Engineer: The binder covers a patch of strands and neighbouring acidic loops on a DUF2185 domain-containing protein from Myroides. It is a nanobody, numbered sequentially rather than by an antibody scheme.

Target: MKIENEQENKAVITSRDIINGKSFISYVYYDEDGDWQFFDGETIKEQDAAVISIQQILTLDTSLRNLPEMEIDTCVTRNSVGDTWQIG

Starting binder: QVQLQESGGGLVQAGGSLRLSCAASGSLSGIKQLDWDRQAPGKQRELVATIFSFGGTNYADSVKGRFTISRDNAKNTVYLQMNSLKPEDTAVYYCNAKRYRSVDSQDDYWGQGTQVTVSS

The two are predicted to dock like this:
Amino acid sequence: MKIENEQENKAVITSRDIINGKSFISYVYYDEDGDWQFFDGETIKEQDAAVISIQQILTLDTSLRNLPEMEIDTCVTRNSVGDTWQIG
Amino acid sequence: QVQLQESGGGLVQAGGSLRLSCAASGSLSGIKQLDWDRQAPGKQRELVATIFSFGGTNYADSVKGRFTISRDNAKNTVYLQMNSLKPEDTAVYYCNAKRYRSVDSQDDYWGQGTQVTVSS
């Protein structure tokens, strides 16, 4: 799945720090149900989670258009906003 | 087609502890969030604690540091550990499971509730 092909209104999970601009997205998970999760690292259990739309997360970070085509239950990572996504 | 069953409520002295359980069954695919809510007599239902499918948690300010939400995936059960209980924690506690269809539209599944009564 390419993120651009999702419905704009579809719910996604992210963290409050990402929404508030305190950190950047470095971990993306396309989960077992075909839903998206966006976090600022692999230690996701420690992050305060929030629900927003596909449109909202793409507005926060337009570089998400560079995500590869994602398969179910797959994650990708990067070290900085300008870096290429690495299949993890 | 999600069924939720709460248990573990009861009468407890102020300063005491209780652990609530919410056992989930049925079609659990796509459930991303489980909440504990509470409703005291004559008051609106309020959110107490949230756990997301990957472990992120949120708490109401009135319970931070006293309550802990946790989950056992093998049992499909979510817990609310309630410590340092106060009379103002007296309420019916409900568990709620959420599947999001969109940010503005979600399926909510509710349990029957369990009574917690904290005496002074």
């Amino acid at each position: 799945m390419k993120i651009e092909n999702e419905q704009e209104n579809k719910a996604v999970i992210t963290s409050r720090d990402i929404i508030n601009g305190k950190s950047f997205i470095s971990y993306v998970y396309y989960d077992e149900d075909g839903d998206w999760q966006f976090f600022d690292g692999e230690t996701i259990k420690e992050q305060d989670a929030a629900v927003i739309s596909i449109q909202q997360i793409l507005t926060l970070d337009t570089s998400l258009r560079n995500l590869p085509e994602m398969e179910i239950d797959t994650c990708v990572t990067r070290n900085s906003v300008g870096d290429t996504w690495q299949i993890g | 087609q999600v069924q939720l069953q709460e248990s573990g409520g009861g009468l407890v002295q102020a300063g005491g502890s209780l652990r609530l359980s919410c056992a989930a069954s049925g079609s659990l695919s796509g459930i991303k969030q489980l909440d504990w809510d509470r409703q005291a007599p004559g008051k609106q239902r309020e959110l107490v604690a949230t756990i997301f499918s990957f472990g992120g948690t949120n708490y109401a300010d009135s319970v931070k540091g006293r309550f802990t939400i946790s989950r056992d995936n093998a049992k499909n059960t979510v817990y609310l550990q309630m410590n340092s209980l106060k009379p103002e924690d007296t309420a019916v506690y409900y568990c709620n499971a959420k599947r999001y269809r969109s940010v503005d539209s979600q399926d909510d599944y509710w349990g029957q509730g369990t009574q917690v009564t904290v005496s002074s």

What holds them together?

Analyst: All structures and binding effects here are computed, not measured, and may be mistaken. In the binder's CDR1 loop, Lys32 forms salt bridges with target Asp31, Asp33 and Asp35. In CDR2, Phe52 rests on target Ala49, and Phe54 on target Gln37 and Ile44. In CDR3, Tyr100 and Val103 cover the area around target Ala11.

Engineer: Evaluate F54R/V103F: better binder, worse binder, or equivalent?

Analyst: Worse, by prediction. Binder Phe54 lies against target Gln37 and Ile44, and binder Val103 against target Ala11, Ile52 and Ser53. The candidate has no reliable placement, so I can only infer that added charge or bulk suits these partly nonpolar spots poorly.

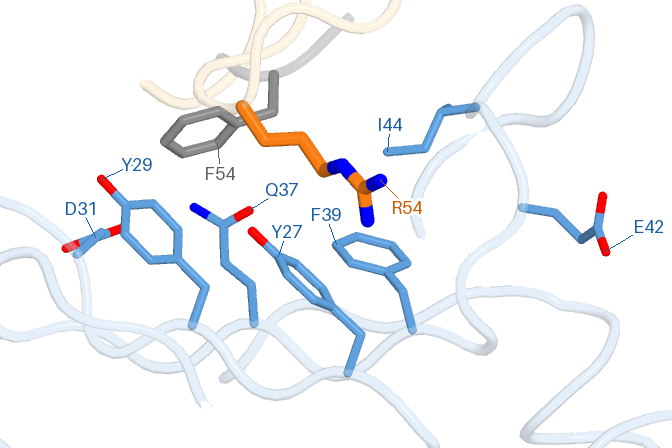
F54R near target Tyr29, Gln37 and Ile44, with the old side chain gray, the new one orange and target residues blue. The close-ups each come from a single predicted structure, whose polar contacts are dashed; the text counts only contacts that most of the models share.

Engineer: Should I expect G30L/S53R to leave binding intact, or change it?

Analyst: Expect a large change for the worse. Binder Gly30 hydrogen-bonds through its backbone to target Asp33, and binder Ser53 grazes target Gln37. Larger residues may not fit, though their positions are uncertain.

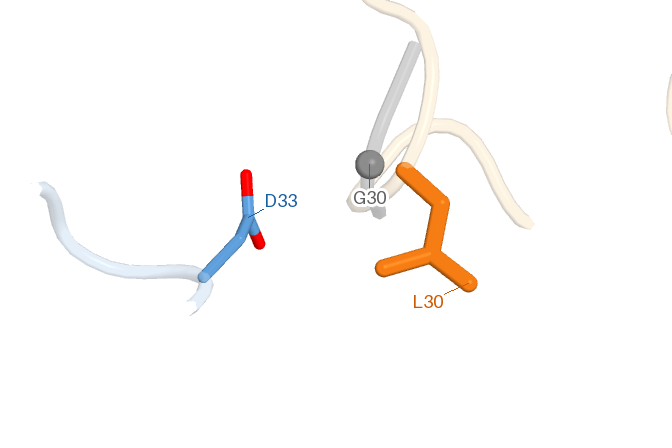
G30L overlaid on the earlier pose, beside target Asp33.

Engineer: Is S29N/F52M/N58L expected to increase affinity?

Analyst: No; a decrease is expected. The binder shifts, with Met52 reaching target Ile13, Ile44 and Ala49, and Leu58 meeting target Glu46 and Gln47. Binder Ser53 gains a hydrogen bond, but positions 29, 58 and 103 lose theirs to target Asp33, Ala49 and Asn9. The added packing apparently fails to compensate.

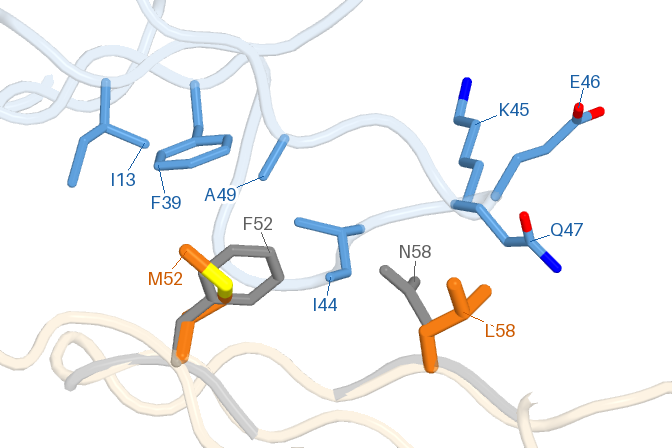
F52M/N58L near target Ile13, Ile44 and Gln47, with the old binder overlaid on the new pose.

Engineer: Is S29Y/N58Y better, worse, or equivalent?

Analyst: It is predicted to bind worse. Binder Ser29 hydrogen-bonds to target Asp33, and binder Asn58 to the backbone of target Ala49. Neither tyrosine can be placed with confidence, and neither can be blamed individually.

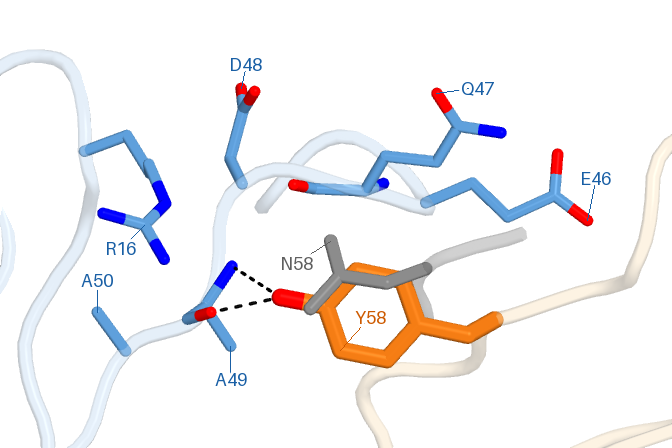
N58Y with target Arg16, Gln47 and Ala49.

Engineer: Would F52G/S102T leave binding intact?

Analyst: No, predicted binding falls sharply. Glycine removes the binder ring resting on target Ala49, while threonine adds a branch where binder Ser102 meets target Asn9. Lost nonpolar packing is a plausible cause, but there is no dependable structure to confirm it.

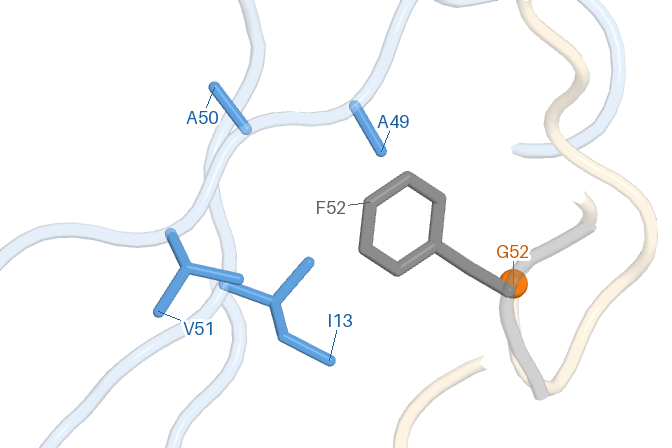
F52G overlaid on the earlier pose, near target Ile13, Ala49 and Val51.

Engineer: Is G30P/G56E expected to raise affinity?

Analyst: No; a large drop is expected, with the binding geometry unresolved. Proline restricts the binder backbone that bonds to target Asp33. Binder Gly56 skims target Lys45 in an otherwise acidic loop, which might repel glutamate.

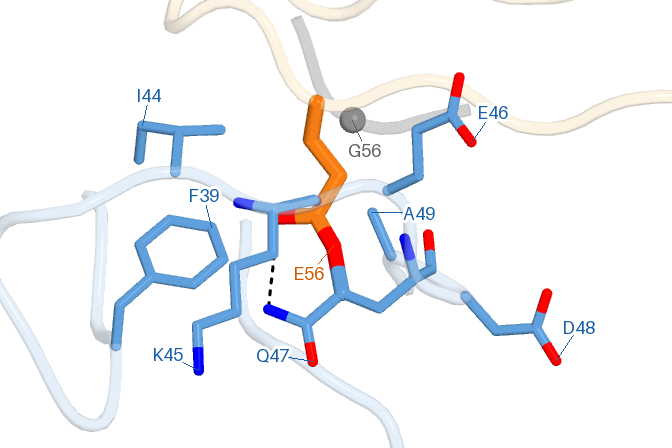
G56E beside target Lys45, Glu46 and Asp48.

Engineer: Evaluate S53F/F54Y/S102M: better, worse, or equivalent?

Analyst: Far worse in the prediction. All three side chains grow, at binder positions facing target Gln37, Ile44 and Asn9. Crowding is possible, although the new contacts cannot be established.

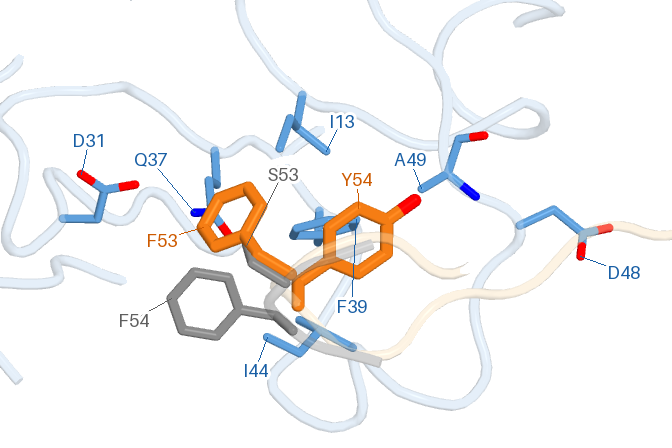
S53F/F54Y overlaid on the earlier pose, near target Gln37, Phe39 and Ile44.

Engineer: Should Q33S/T57H/Y100W preserve binding, or change it?

Analyst: Change it for the worse, as modelled. Binder Tyr100 covers target Ala11 and Val51, while binder Gln33 and Thr57 only brush the surface. No trustworthy arrangement emerges, and the old contacts don't explain the loss.

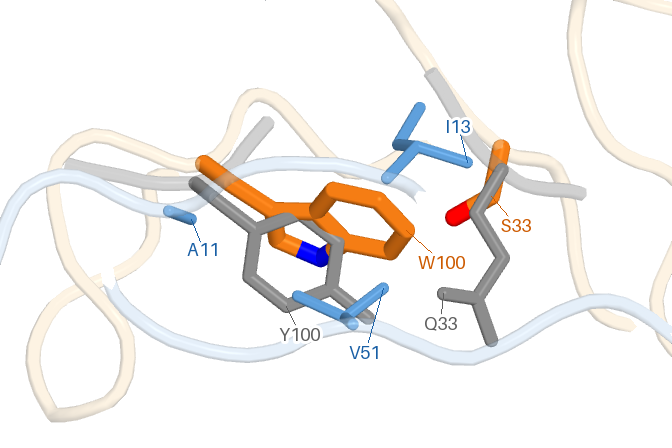
Q33S/Y100W with target Ala11, Ile13 and Val51.

Engineer: Is higher affinity expected from F52L/S53D/Y100F?

Analyst: No; much lower affinity is expected, without a settled pose. The binder loses its ring against target Ala49 and a hydroxyl from the ring over target Val51. It also gains a negative charge near target Gln37, which this acidic face may disfavor.

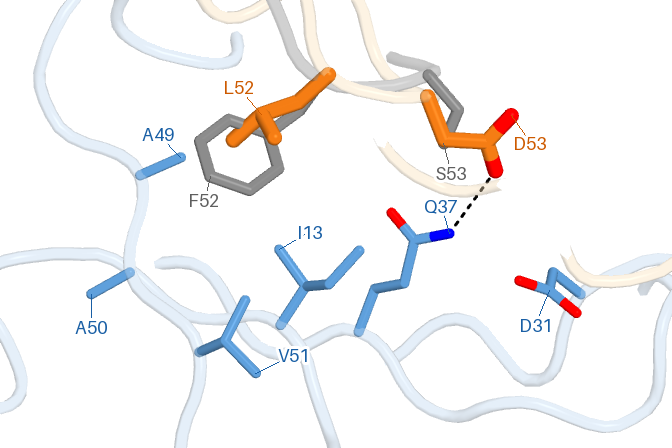
F52L/S53D with target Asp31, Gln37 and Ala49.

Engineer: How does K32H/Y100S/D104E compare: better, worse, or equivalent?

Analyst: Predicted binding is far worse. Histidine is shorter than lysine and mostly neutral, so it probably cannot keep the salt bridges to the target's aspartates. Serine strips away the ring covering target Ala11 and Val51, while binder Asp104 has little contact to lose. The new geometry is uncertain.

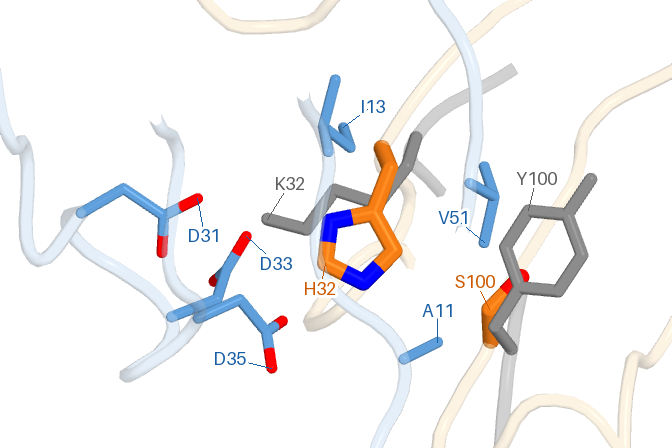
K32H/Y100S with target Asp31, Asp33, Asp35 and Val51.

Engineer: Should I expect Y100K/D104N to change binding?

Analyst: Yes, expect it to get much worse. Binder Asp104 hardly reaches target Asn9, so I suspect the exchange of a ring for a charge over nonpolar target Ala11 and Val51. The candidate cannot be positioned reliably enough to tell.

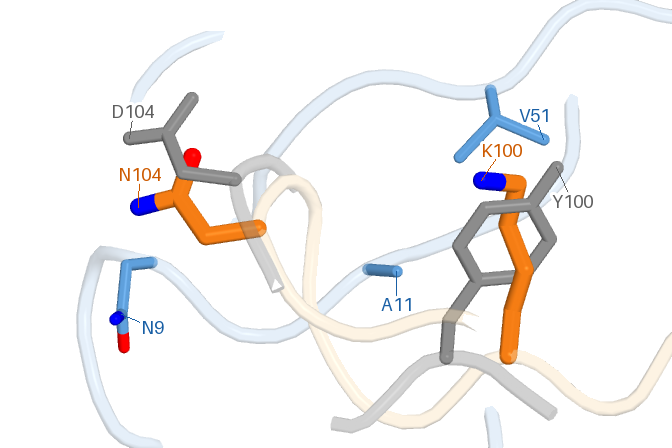
Y100K/D104N with target Asn9, Ala11 and Val51.

Engineer: Is G56D/T57S expected to increase affinity?

Analyst: No; a decrease is expected. Binder Asp56 gains a hydrogen bond to the backbone of target Ala49, while position 57 loses its faint contact with target Gln47. Placing a carboxylate beside an acidic loop may cost more than the bond returns.

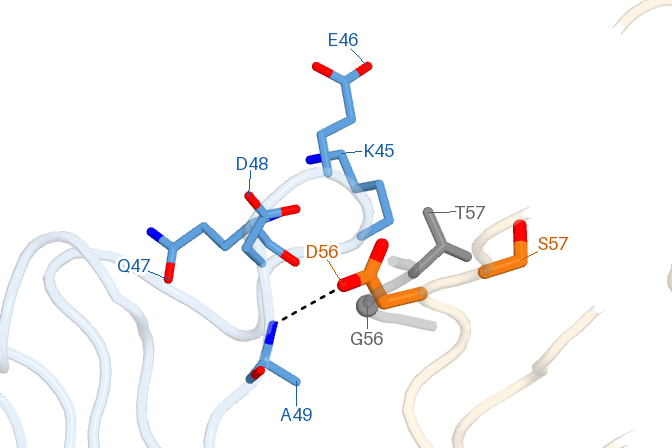
G56D/T57S beside target Gln47, Asp48 and Ala49.

Engineer: Evaluate S29H/F52T: better, worse, or equivalent?

Analyst: A far worse binder is predicted, with no clear placement. The replacements remove the serine bonded to target Asp33 and the ring on target Ala49. Every candidate replacing binder Phe52 has fared worse, which suggests the ring matters, though none changes it alone.

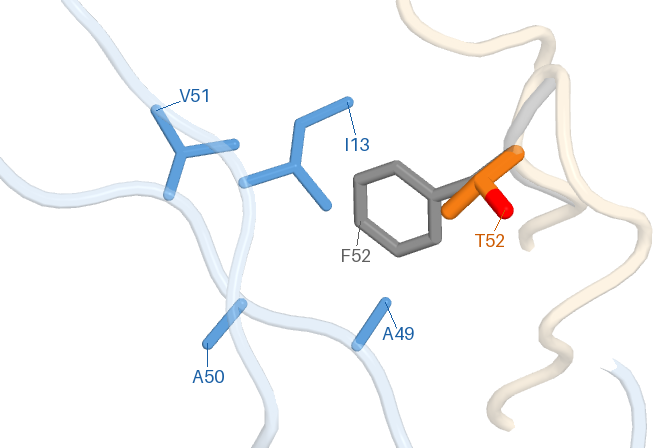
F52T overlaid on the earlier pose, near target Ile13, Ala49 and Val51.

Engineer: Should I expect F54L/G56S/Y100W to leave binding intact, or change it?

Analyst: Expect a change for the better, so this replaces the starting design as the current lead. Binder Leu54 keeps the contacts with target Gln37 and Ile44 and adds target Tyr29 and Phe39. Where glycine made little contact, binder Ser56 hydrogen-bonds to the target backbone at Gln47 and Ala49, without aspartate's charge. Binder Trp100 sits on target Val51.

Elsewhere, binder Phe52 reaches target Ile13, and binder Ser53 bonds to target Gln37. CDR2 seems to seat more closely, but the three replacements share the credit.

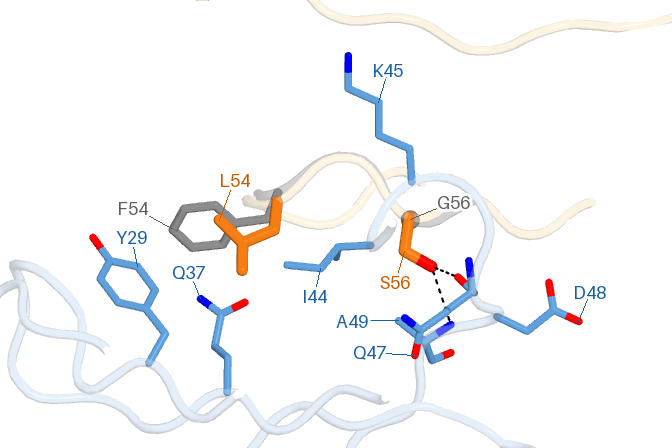
F54L/G56S with target Tyr29, Gln37, Ile44, Gln47 and Ala49.

Engineer: Is K32R/S56R expected to improve the current lead's affinity?

Analyst: No; a steep decrease is expected. Binder Lys32 pairs with the target's aspartates, and binder Ser56 bonds to the target backbone. Arginine's charge looks suitable for an acidic surface, but its bulk may not fit one or both sites. Its contacts remain unresolved.

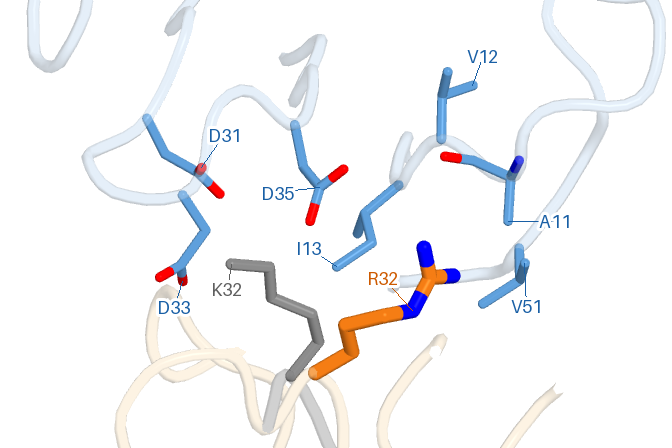
K32R overlaid on the earlier pose, near target Asp31, Asp33 and Asp35.

Engineer: Evaluate T57L/N58Y: better, worse, or equivalent?

Analyst: Far better, by prediction, and both replacements join the current lead. Binder Thr57 only skims the target, whereas Leu57 lies against target Glu46 and forms backbone-to-backbone hydrogen bonds with target Gln47 and Ala49. Binder Tyr58 trades asparagine's bond to target Ala49 for packing against target Arg16, a good partner for an aromatic ring.

Binder Gly55 also gains a backbone bond to target Glu46, and binder Ser56 takes over from Leu54 against target Phe39. I infer that the new side chains help the two backbones align. N58Y also appears in an earlier losing candidate, so its surroundings or accompanying replacement seem to matter.

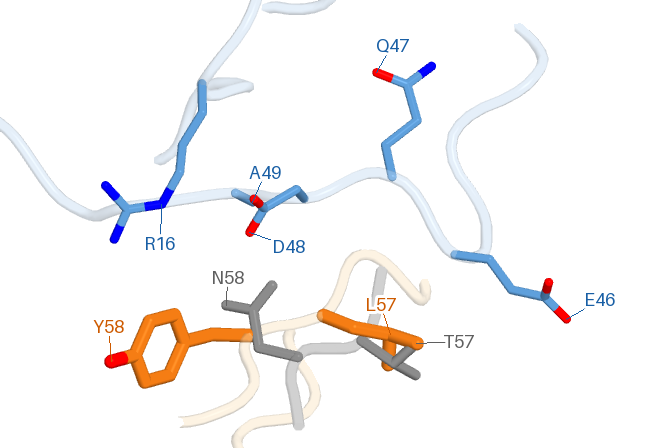
T57L/N58Y with target Arg16, Glu46, Gln47 and Ala49.

Engineer: Would W100V/S102P leave binding intact, or change it?

Analyst: The prediction is a large change for the worse, with no convincing pose. Valine offers less surface than tryptophan to target Ala11 and Val51. Proline could also distort the binder loop where Ser102 and Val103 meet target Asn9.

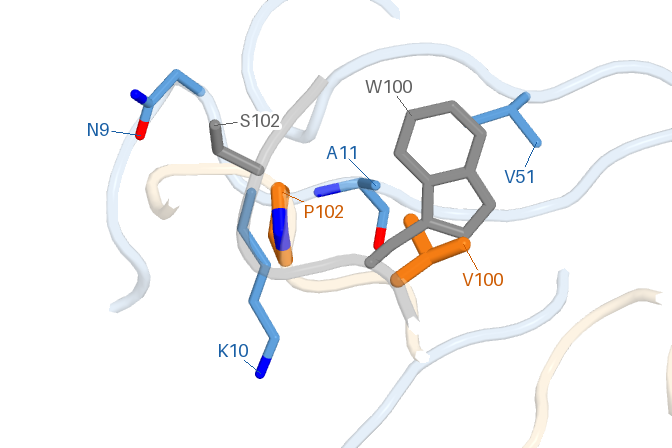
W100V/S102P overlaid on the earlier pose, near target Asn9, Ala11 and Val51.

Engineer: Is K32R/G55S/Y58H expected to increase affinity?

Analyst: No; a large decrease is expected. These replacements put at risk the salt bridges to the target's aspartates, the backbone bond to target Glu46 and the packing against target Arg16. The new arrangement is unclear. Both candidates with K32R fare badly, hinting that positive charge alone is insufficient, but neither isolates it.

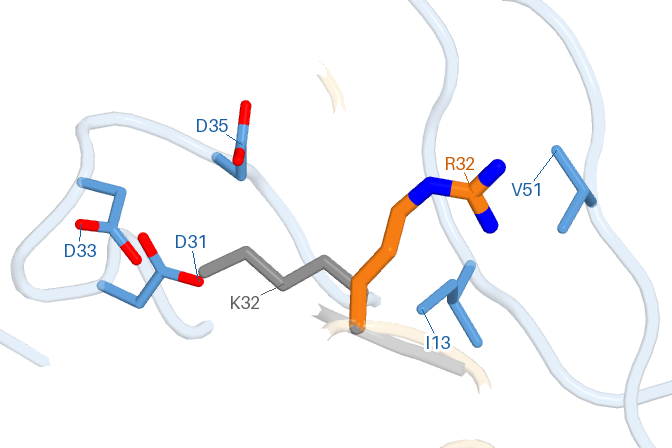
K32R overlaid on the earlier pose, with target Ile13, Asp31, Asp33 and Asp35.

Engineer: Is S56I/W100F/S102A better, worse, or equivalent?

Analyst: It is predicted to bind far worse. Binder Ile56 keeps serine's contact with target Phe39 and exchanges target Gln47 for Ile44 and Ala49, but binder Gly55 and Leu57 lose their hold on target Glu46. Binder Phe100 retains target Val51 but not Ala11, and binder Ala102 still meets target Asn9. Extra bulk at binder position 56 may pry the paired loops apart.

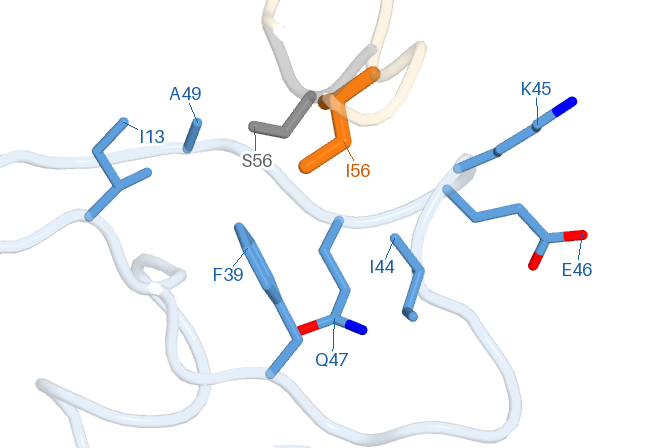
S56I with target Phe39, Ile44, Glu46 and Ala49.

Engineer: Which design is best overall?

Analyst: The one carrying F54L/G56S/T57L/N58Y/Y100W. It is predicted to bind far better than the start, with a confidently modelled interface.

Final binder: QVQLQESGGGLVQAGGSLRLSCAASGSLSGIKQLDWDRQAPGKQRELVATIFSLGSLYYADSVKGRFTISRDNAKNTVYLQMNSLKPEDTAVYYCNAKRWRSVDSQDDYWGQGTQVTVSS

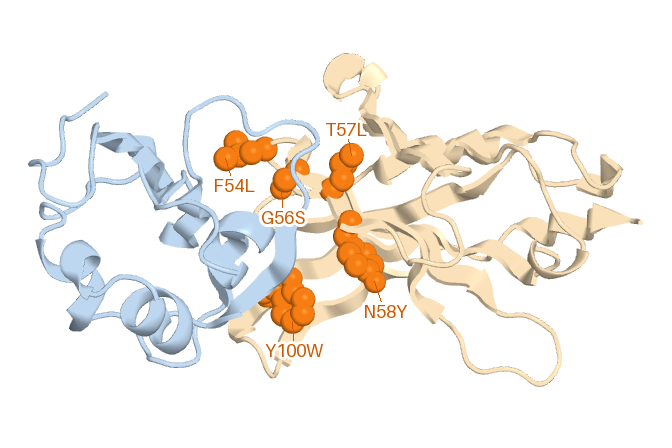
The final complex, with the target pale blue, the binder pale orange and side chains that differ from the start as orange spheres.

Engineer: What does this target want from a binder?

Analyst: The predictions favor a CDR2 that pairs its backbone, through Gly55 and Leu57, with target Glu46, Gln47 and Ala49, keeping a small, neutral serine at binder position 56. Around that, they favor aromatic Phe52 over target Ile13, Ala49 and Val51, small polar Ser53 at target Gln37, aliphatic Leu54 against target Tyr29 and Ile44, and aromatic Tyr58 on target Arg16.

In CDR1, they favor Gly30 beside target Asp33 and Lys32 among the target's aspartates. In CDR3, they favor a large ring at position 100 over target Ala11 and Val51, with binder Val103 bonding to the backbone of target Asn9.

They disfavor candidates with acidic or bulky residues at binder positions 53 and 56, proline at 30 or 102, a substitute for Lys32, or no ring at 52 or 100. Because every candidate combines replacements, each preference for a single position remains an inference.